Q: The target is PTS sugar transporter subunit IIB from Bacillota, possibly a single domain of it: MKKILLACSAGMSTSLLVTKMEQHVAAIGEDVKIWAVGQDKAKTEMANADVVLIGPQMSFLKGELQQAADQYGIKVDVIDMMAYGMADGKKAYEQALSLIG

The starting minibinder is: DADGILYLFFLIIYYKGKRFYFLILLIKSGDVEVEAWPEDPYPDEDDRKFMKYMSKRFKKIFLKINKILLKLQ

Backbone model:
């Protein structure tokens, strides 16, 4: 089971993107855990993830979060701006997959 | 909860040669959420003021639009 962590600001936009990603993975029959946490929990929660996508408002933290993620051998990237803005669950999921391996 | 979102508007605005993104969510309750972020992850004070000003403007405009759209439902 793949585990995708979103480190995003709290709000309905984050919930919408997670919902759209979950709908996409269900439609393609994949077994994937997708969840979101705020900035203050990102370093703790990444221990449970295969990849971390961060919201655009947290893009300044990419380097710091990647340093923390290196101990787990996982990648951190900023969610594609169009995927976040359009709530494109497929595109966000495909971005996460490309980083897992 | 994503269930409360009626409409989503994603705007790309250029200001002084820099790109800014605005995400506007119209909520079933009649409320509006506005998120803004710059393409450059290190905005200066002018950039932050621009985003704050435009976010307030967008919230006011879209609150009126949401009221109209909810009445047409």
């Amino acid at each position: 089971m793949k585990k995708i962590l979103l480190a995003c600001s709290a709000g309905m936009s984050t919930s919408l993107l997670v919902t759209k990603m979950e709908q996409h993975v269900a439609a393609i029959g994949e077994d994937v855990k997708i969840w979101a946490v705020g900035q203050d929990k990102a370093k703790t929660e990444m221990a449970n993830a295969d990849v971390v996508l961060i919201g655009p408002q947290m893009s300044f933290l990419k380097g710091e979060l990647q340093q923390a993620a290196d101990q787990y051998g996982i990648k951190v990237d900023v969610i594609d701006m169009m995927a976040y803005g359009m709530a494109d669950g497929k595109k966000a999921y495909e971005q996460a997959l490309s980083l897992i391996g | 909860d994503a269930d409360g979102i009626l409409y989503l508007f994603f705007l790309i605005i250029y200001y002084k040669g820099k790109r800014f993104y605005f995400l506007i969510l119209l909520i079933k309750s009649g409320d509006v959420e506005v998120e803004a972020w710059p393409e450059d992850p290190y905005p200066d004070e002018d950039d932050r003021k621009f985003m704050k000003y435009m976010s307030k403007r967008f919230k006011k405009i879209f609150l009126k639009i949401n009221k109209i759209l909810l009445k047409l439902q």

A: All structures and binding effects discussed here are predicted by computation, not measured.

Q: How does a candidate with binder substitutions F10N, in the first strand, and L25I, in the second, compare with the start?

A: It ranks lower, so the start remains the incumbent. F10 lies against target M82, G85 and M86, whereas N10 keeps only G85, adding a hydrogen bond to its backbone. I25 retains target S13 but loses M12. Binder L8 picks up target L16, while binder L23 leaves target Y84. Reduced contact with the methionines may be the cost, though neither substitution can be blamed individually.

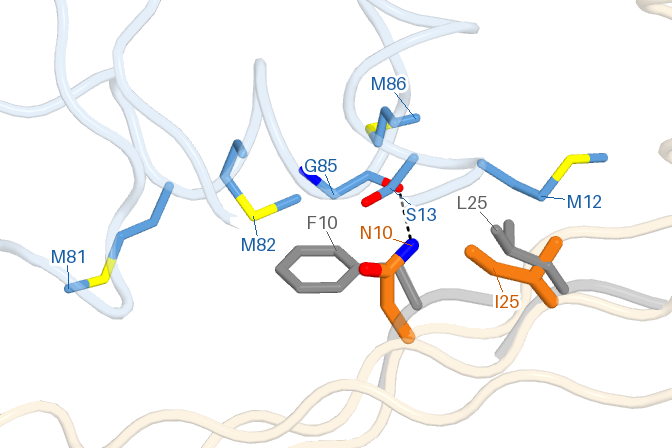
F10N and L25I with target M12, S13, M82, G85 and M86, showing old side chains in gray, new ones in orange and target residues in blue. These views use one predicted model apiece and draw its polar contacts as dashes; a bond that most other predictions lack is treated as absent in the text.

Q: What about L8R, in the first strand?

A: Predicted binding is about the same, and L8 stays. The leucine only grazes target L16, G85 and A87. The longer arginine rests against L16 and M86 and hydrogen-bonds to the G85 backbone, but binder L23 loses target Y84 and G85. These changes may cancel out.

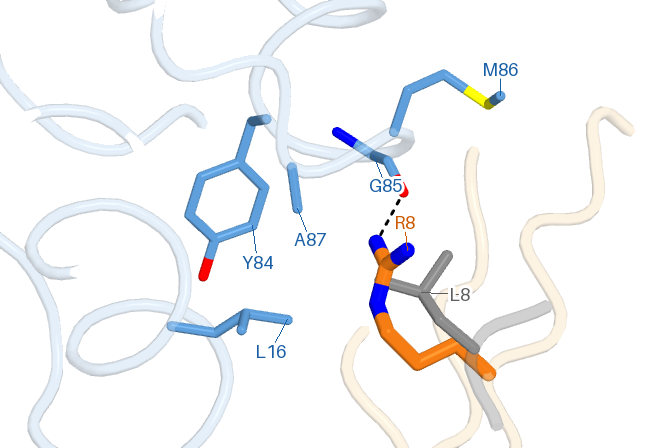
L8R with target L16, Y84, G85, M86 and A87.

Q: And D1Y, at the binder's N-terminus, together with L8V?

A: The predicted effect is negative, and both are dropped. D1 brushes target M12 and S15, and Y1 brushes S15 and T19. V8 keeps the leucine's faint contact with target L16 and G85, but not A87. Such marginal contacts do not explain the result.

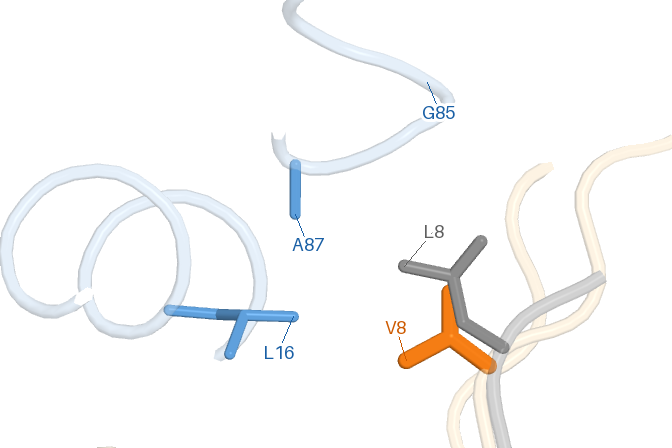
L8V with target L16, G85 and A87.

Q: What does F10T do?

A: The ranking is essentially unchanged, so F10 stays. Threonine gives up target M82 and M86, remaining against G85 and hydrogen-bonding to its backbone. Binder L23 loses target Y84, but binder I12 and Y21 now reach target M82, and binder W37 reaches G85. Neighbours may therefore compensate for the smaller side chain.

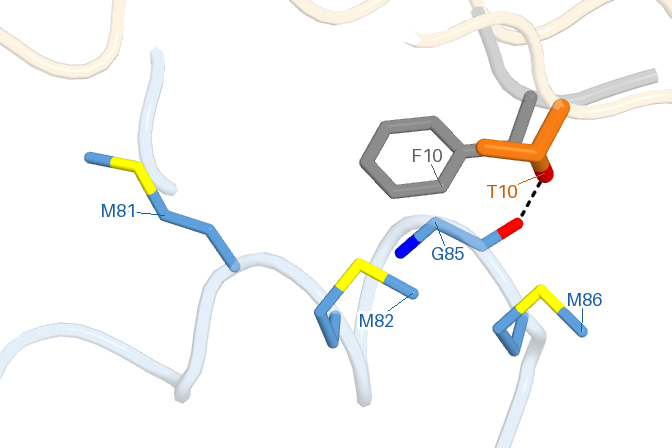
F10T with target M81, M82, G85 and M86.

Q: How does P38S, in the third strand, fare?

A: The modelled interface improves, and this candidate becomes the incumbent. P38 makes no lasting contact with the target, and S38 only skims target M81, but binder I12 gains contact with target M82. Proline restricts the backbone and lacks an amide hydrogen, so replacing it may let the strand settle more favorably. That would be an indirect benefit.

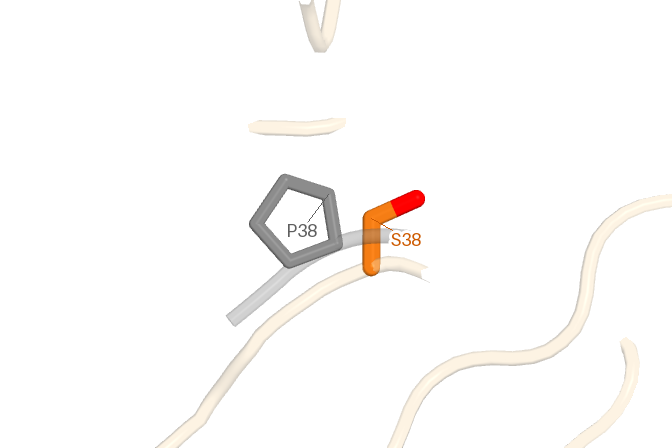
P38S, with no target residue near enough to be drawn.

Q: With S38 in place, what comes of I27L in the second strand?

A: There is no clear predicted gain or loss, and I27 is retained. Isoleucine sits against target M12, while leucine makes only glancing contact with it. A close fit at this position seems not to be essential.

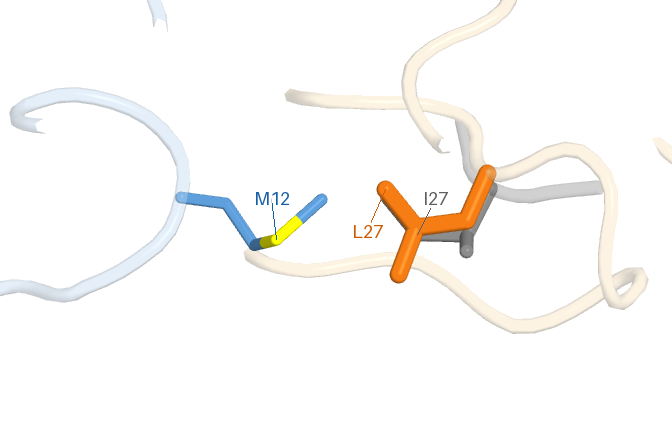
I27L with target M12.

Q: What about E39D, in the loop after the third strand?

A: It ranks about level with the incumbent and is not kept. Both acidic side chains merely brush target M81, so shortening this one changes little locally. Binder Y42 gains a hydrogen bond to the backbone of target F60, without an evident advantage.

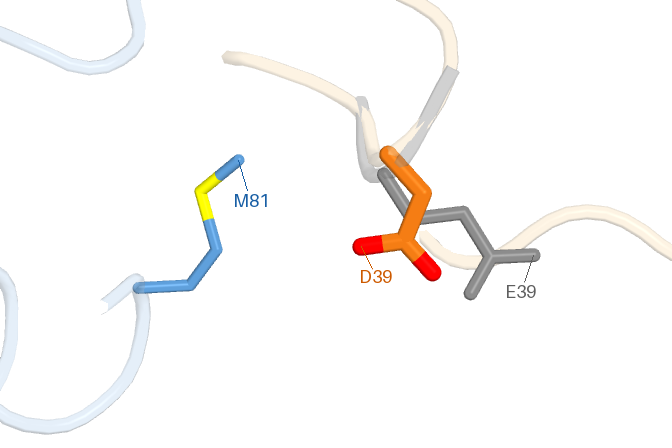
E39D with target M81.

Q: What happens with I5A, in the N-terminal loop, plus W37F, in the third strand?

A: Predicted binding is much weaker, and the incumbent stands. I5 nestles against target M12 and L16, whereas alanine only just reaches M12. W37 spans target P56, Q57, M81, Y84 and G85, and phenylalanine keeps all but G85. Binder I12 also loses target M82. Both substitutions remove nonpolar surface, a plausible cause, but their shares cannot be separated.

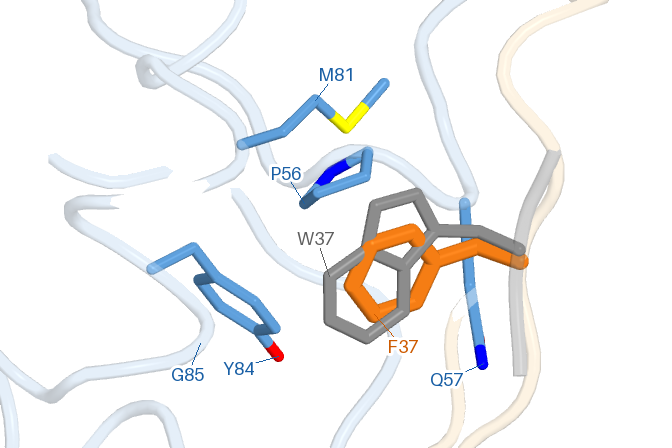
W37F with target P56, Q57, M81, Y84 and G85.

Q: And E35F, in the third strand, with P41S in the following loop?

A: This is a large predicted loss, so neither is kept. In the incumbent, E35 hydrogen-bonds to target S13, Q57 and Y84, and P41 leans on target S59. The candidate cannot be placed reliably on the target, so its contacts are unknown. A phenylalanine side chain cannot supply the glutamate's hydrogen bonds, which may matter, although P41S could contribute too.

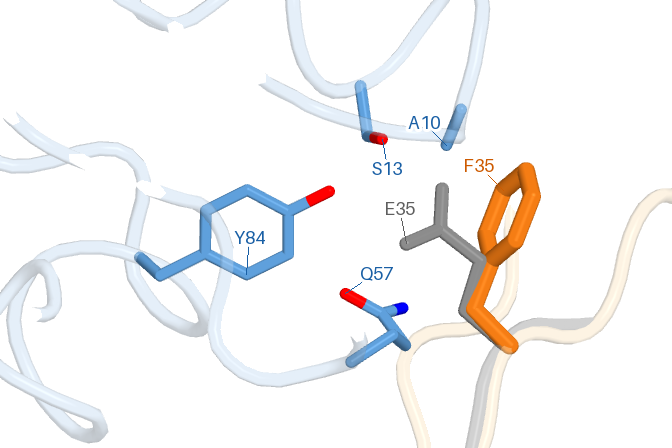
E35F, overlaid on the earlier design's pose, with target A10, S13, Q57 and Y84.

Q: What is the effect of I5N by itself?

A: The candidate ranks far lower and is set aside. Its position on the target is uncertain, so no contacts can be assigned to N5. Isoleucine covers target M12 and L16, and a polar amide is a poor match for such greasy side chains. Along with the candidate containing I5A, this suggests that position 5 needs a substantial hydrophobic residue.

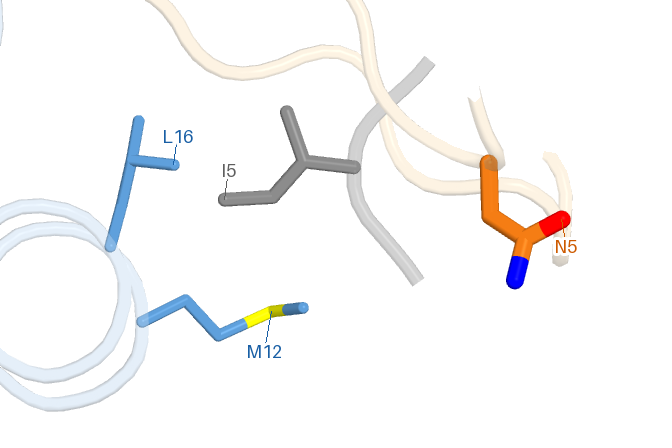
I5N, overlaid on the earlier design's pose, with target M12 and L16.

Q: How about F10L combined with S38D?

A: The predicted effect is neutral, leaving the incumbent as it is. L10 meets target M82, G85 and M86, just as F10 does, and D38 skims target M81 like the serine. An aliphatic side chain apparently can cover this patch, though opposing effects of the two substitutions cannot be excluded.

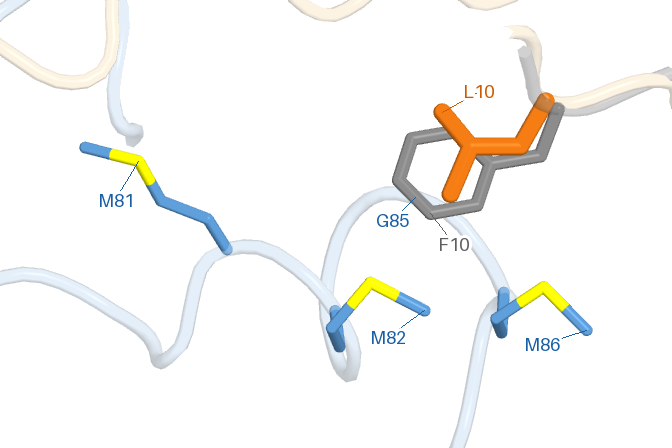
F10L with target M81, M82, G85 and M86.

Q: What does F10H give?

A: The modelled interface deteriorates, and histidine is not adopted. It keeps target M82 and G85 but loses M86, and binder L23 loses target Y84. Threonine gives up those contacts too without falling in rank, so they cannot be the whole explanation. Histidine may suffer from placing a polar ring beside methionine without threonine's backbone hydrogen bond or added help from neighbours.

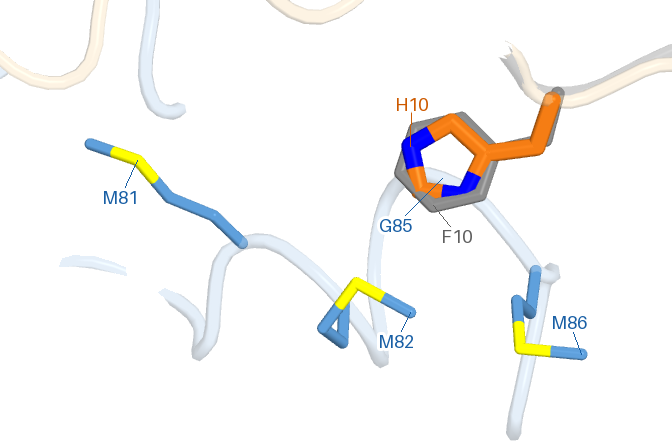
F10H with target M81, M82, G85 and M86.

Q: What about Y21M and L25I, both in the second strand?

A: Predicted binding is weaker, so the incumbent holds. M21 lies against target M81 as the tyrosine does. I25 again keeps target S13 and loses M12, perhaps because isoleucine branches nearer the backbone than leucine. Both candidates containing L25I rank lower, which casts suspicion on it, but each carries another substitution.

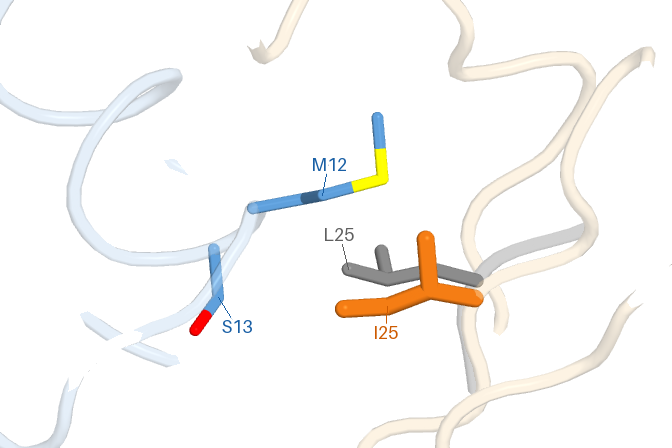
L25I with target M12 and S13.

Q: And A2D, near the N-terminus?

A: The result is a predicted loss, and A2 remains. Its methyl group touches target L16, while aspartate finds no consistent partner on the target. A charged group probably prefers water to that leucine's surface.

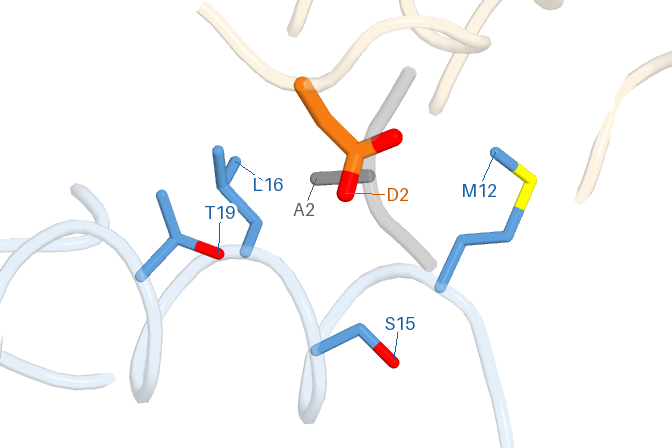
A2D with target M12, S15, L16 and T19.

Q: What follows from G4A, in the N-terminal loop, paired with F10L?

A: The predicted effect is positive, and this becomes the incumbent, with S38 carried along. A4 grazes target M12 as the glycine does, and L10 preserves the contacts with target M82, G85 and M86, so the contacts do not account for the gain. Alanine might steady the loop by limiting its flexibility. F10L makes no clear difference when paired with S38D, but neither G4A nor F10L appears alone, so the credit belongs to the pair.

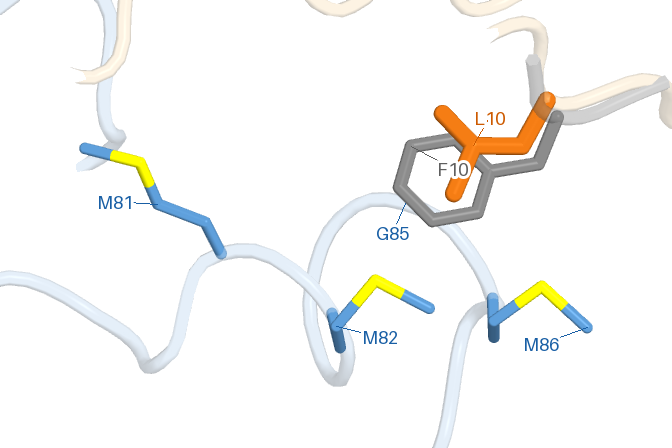
F10L with target M81, M82, G85 and M86.

Q: On that background, how does E33M in the third strand do?

A: It ranks lower, and E33 is kept. The glutamate rests against target M12, whereas methionine holds no persistent contact despite being more hydrophobic. Binder A2 also loses target L16, and target Q57 loses both its hydrogen bond from binder E35 and its contact with binder W37. These scattered losses suggest a shift in how the binder sits.

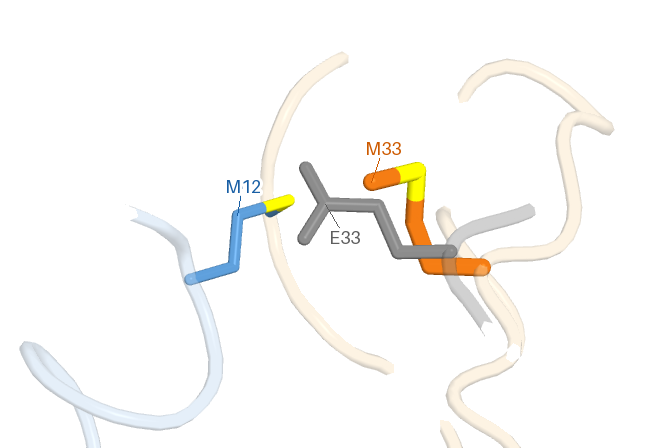
E33M with target M12.

Q: What about E35H?

A: The modelled interface deteriorates sharply, so E35 stays. Histidine lies against target S13, but the glutamate's hydrogen bonds to S13, Q57 and Y84 are gone. Binder E33 gains a hydrogen bond to the backbone of target M12, evidently too little to compensate. With the candidate containing E35F, this suggests that a flexible carboxylate suits these polar groups better than a ring does.

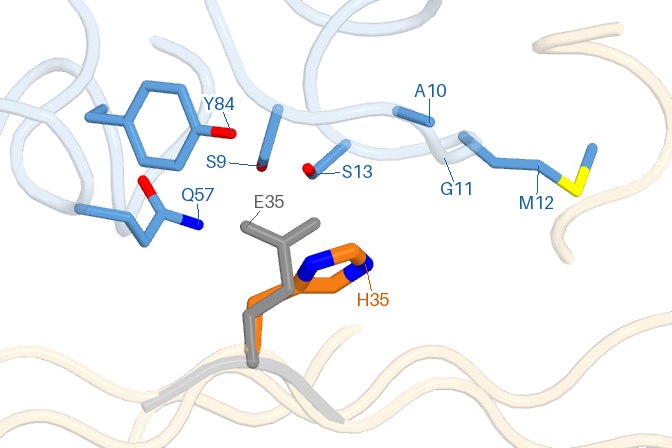
E35H with target S13, Q57, Y84 and nearby residues 9 to 12.

Q: Which design is best overall?

A: It is the one carrying G4A, F10L and P38S, which ranks far higher than the start and has a confidently predicted interface. Its sequence is: DADAILYLFLLIIYYKGKRFYFLILLIKSGDVEVEAWSEDPYPDEDDRKFMKYMSKRFKKIFLKINKILLKLQ

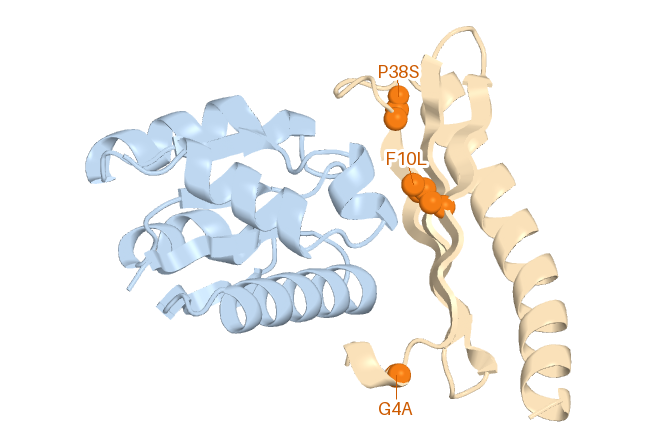
The whole final complex, with the target pale blue, the binder pale orange and side chains that differ from the start as orange spheres.

Q: What does this target want from a binder?

A: The predictions favor hydrophobic cover on either side of a polar anchor. That anchor is binder E35, hydrogen-bonded to target S13, Q57 and Y84. Beside it, binder W37 spreads across target P56, Q57, M81, Y84 and G85, a role that seems to suit a large aromatic, although it is never changed alone.

On one side, target M12 and L16 favor a sizeable hydrophobic residue at binder position 5, supported by alanine at 2 and probably leucine at 25. Binder E33 also contacts target M12 and does better than methionine, while position 27 accepts isoleucine or leucine.

On the other side, leucine or phenylalanine at binder position 10 covers target M82, G85 and M86, and threonine is tolerated. Binder Y21 and L23 add contacts with target M81 and G85. Further along, binder P41 and Y42 meet target S59 and F60. Serine is favored over proline at binder position 38, and alanine at 4 is favored in combination with L10.

The predictions argue against a ring at binder position 35, a polar or very small residue at 5, aspartate at 2, histidine at 10 and methionine at 33. An added backbone hydrogen bond is not enough for a predicted gain, as L8R, F10T and E39D illustrate.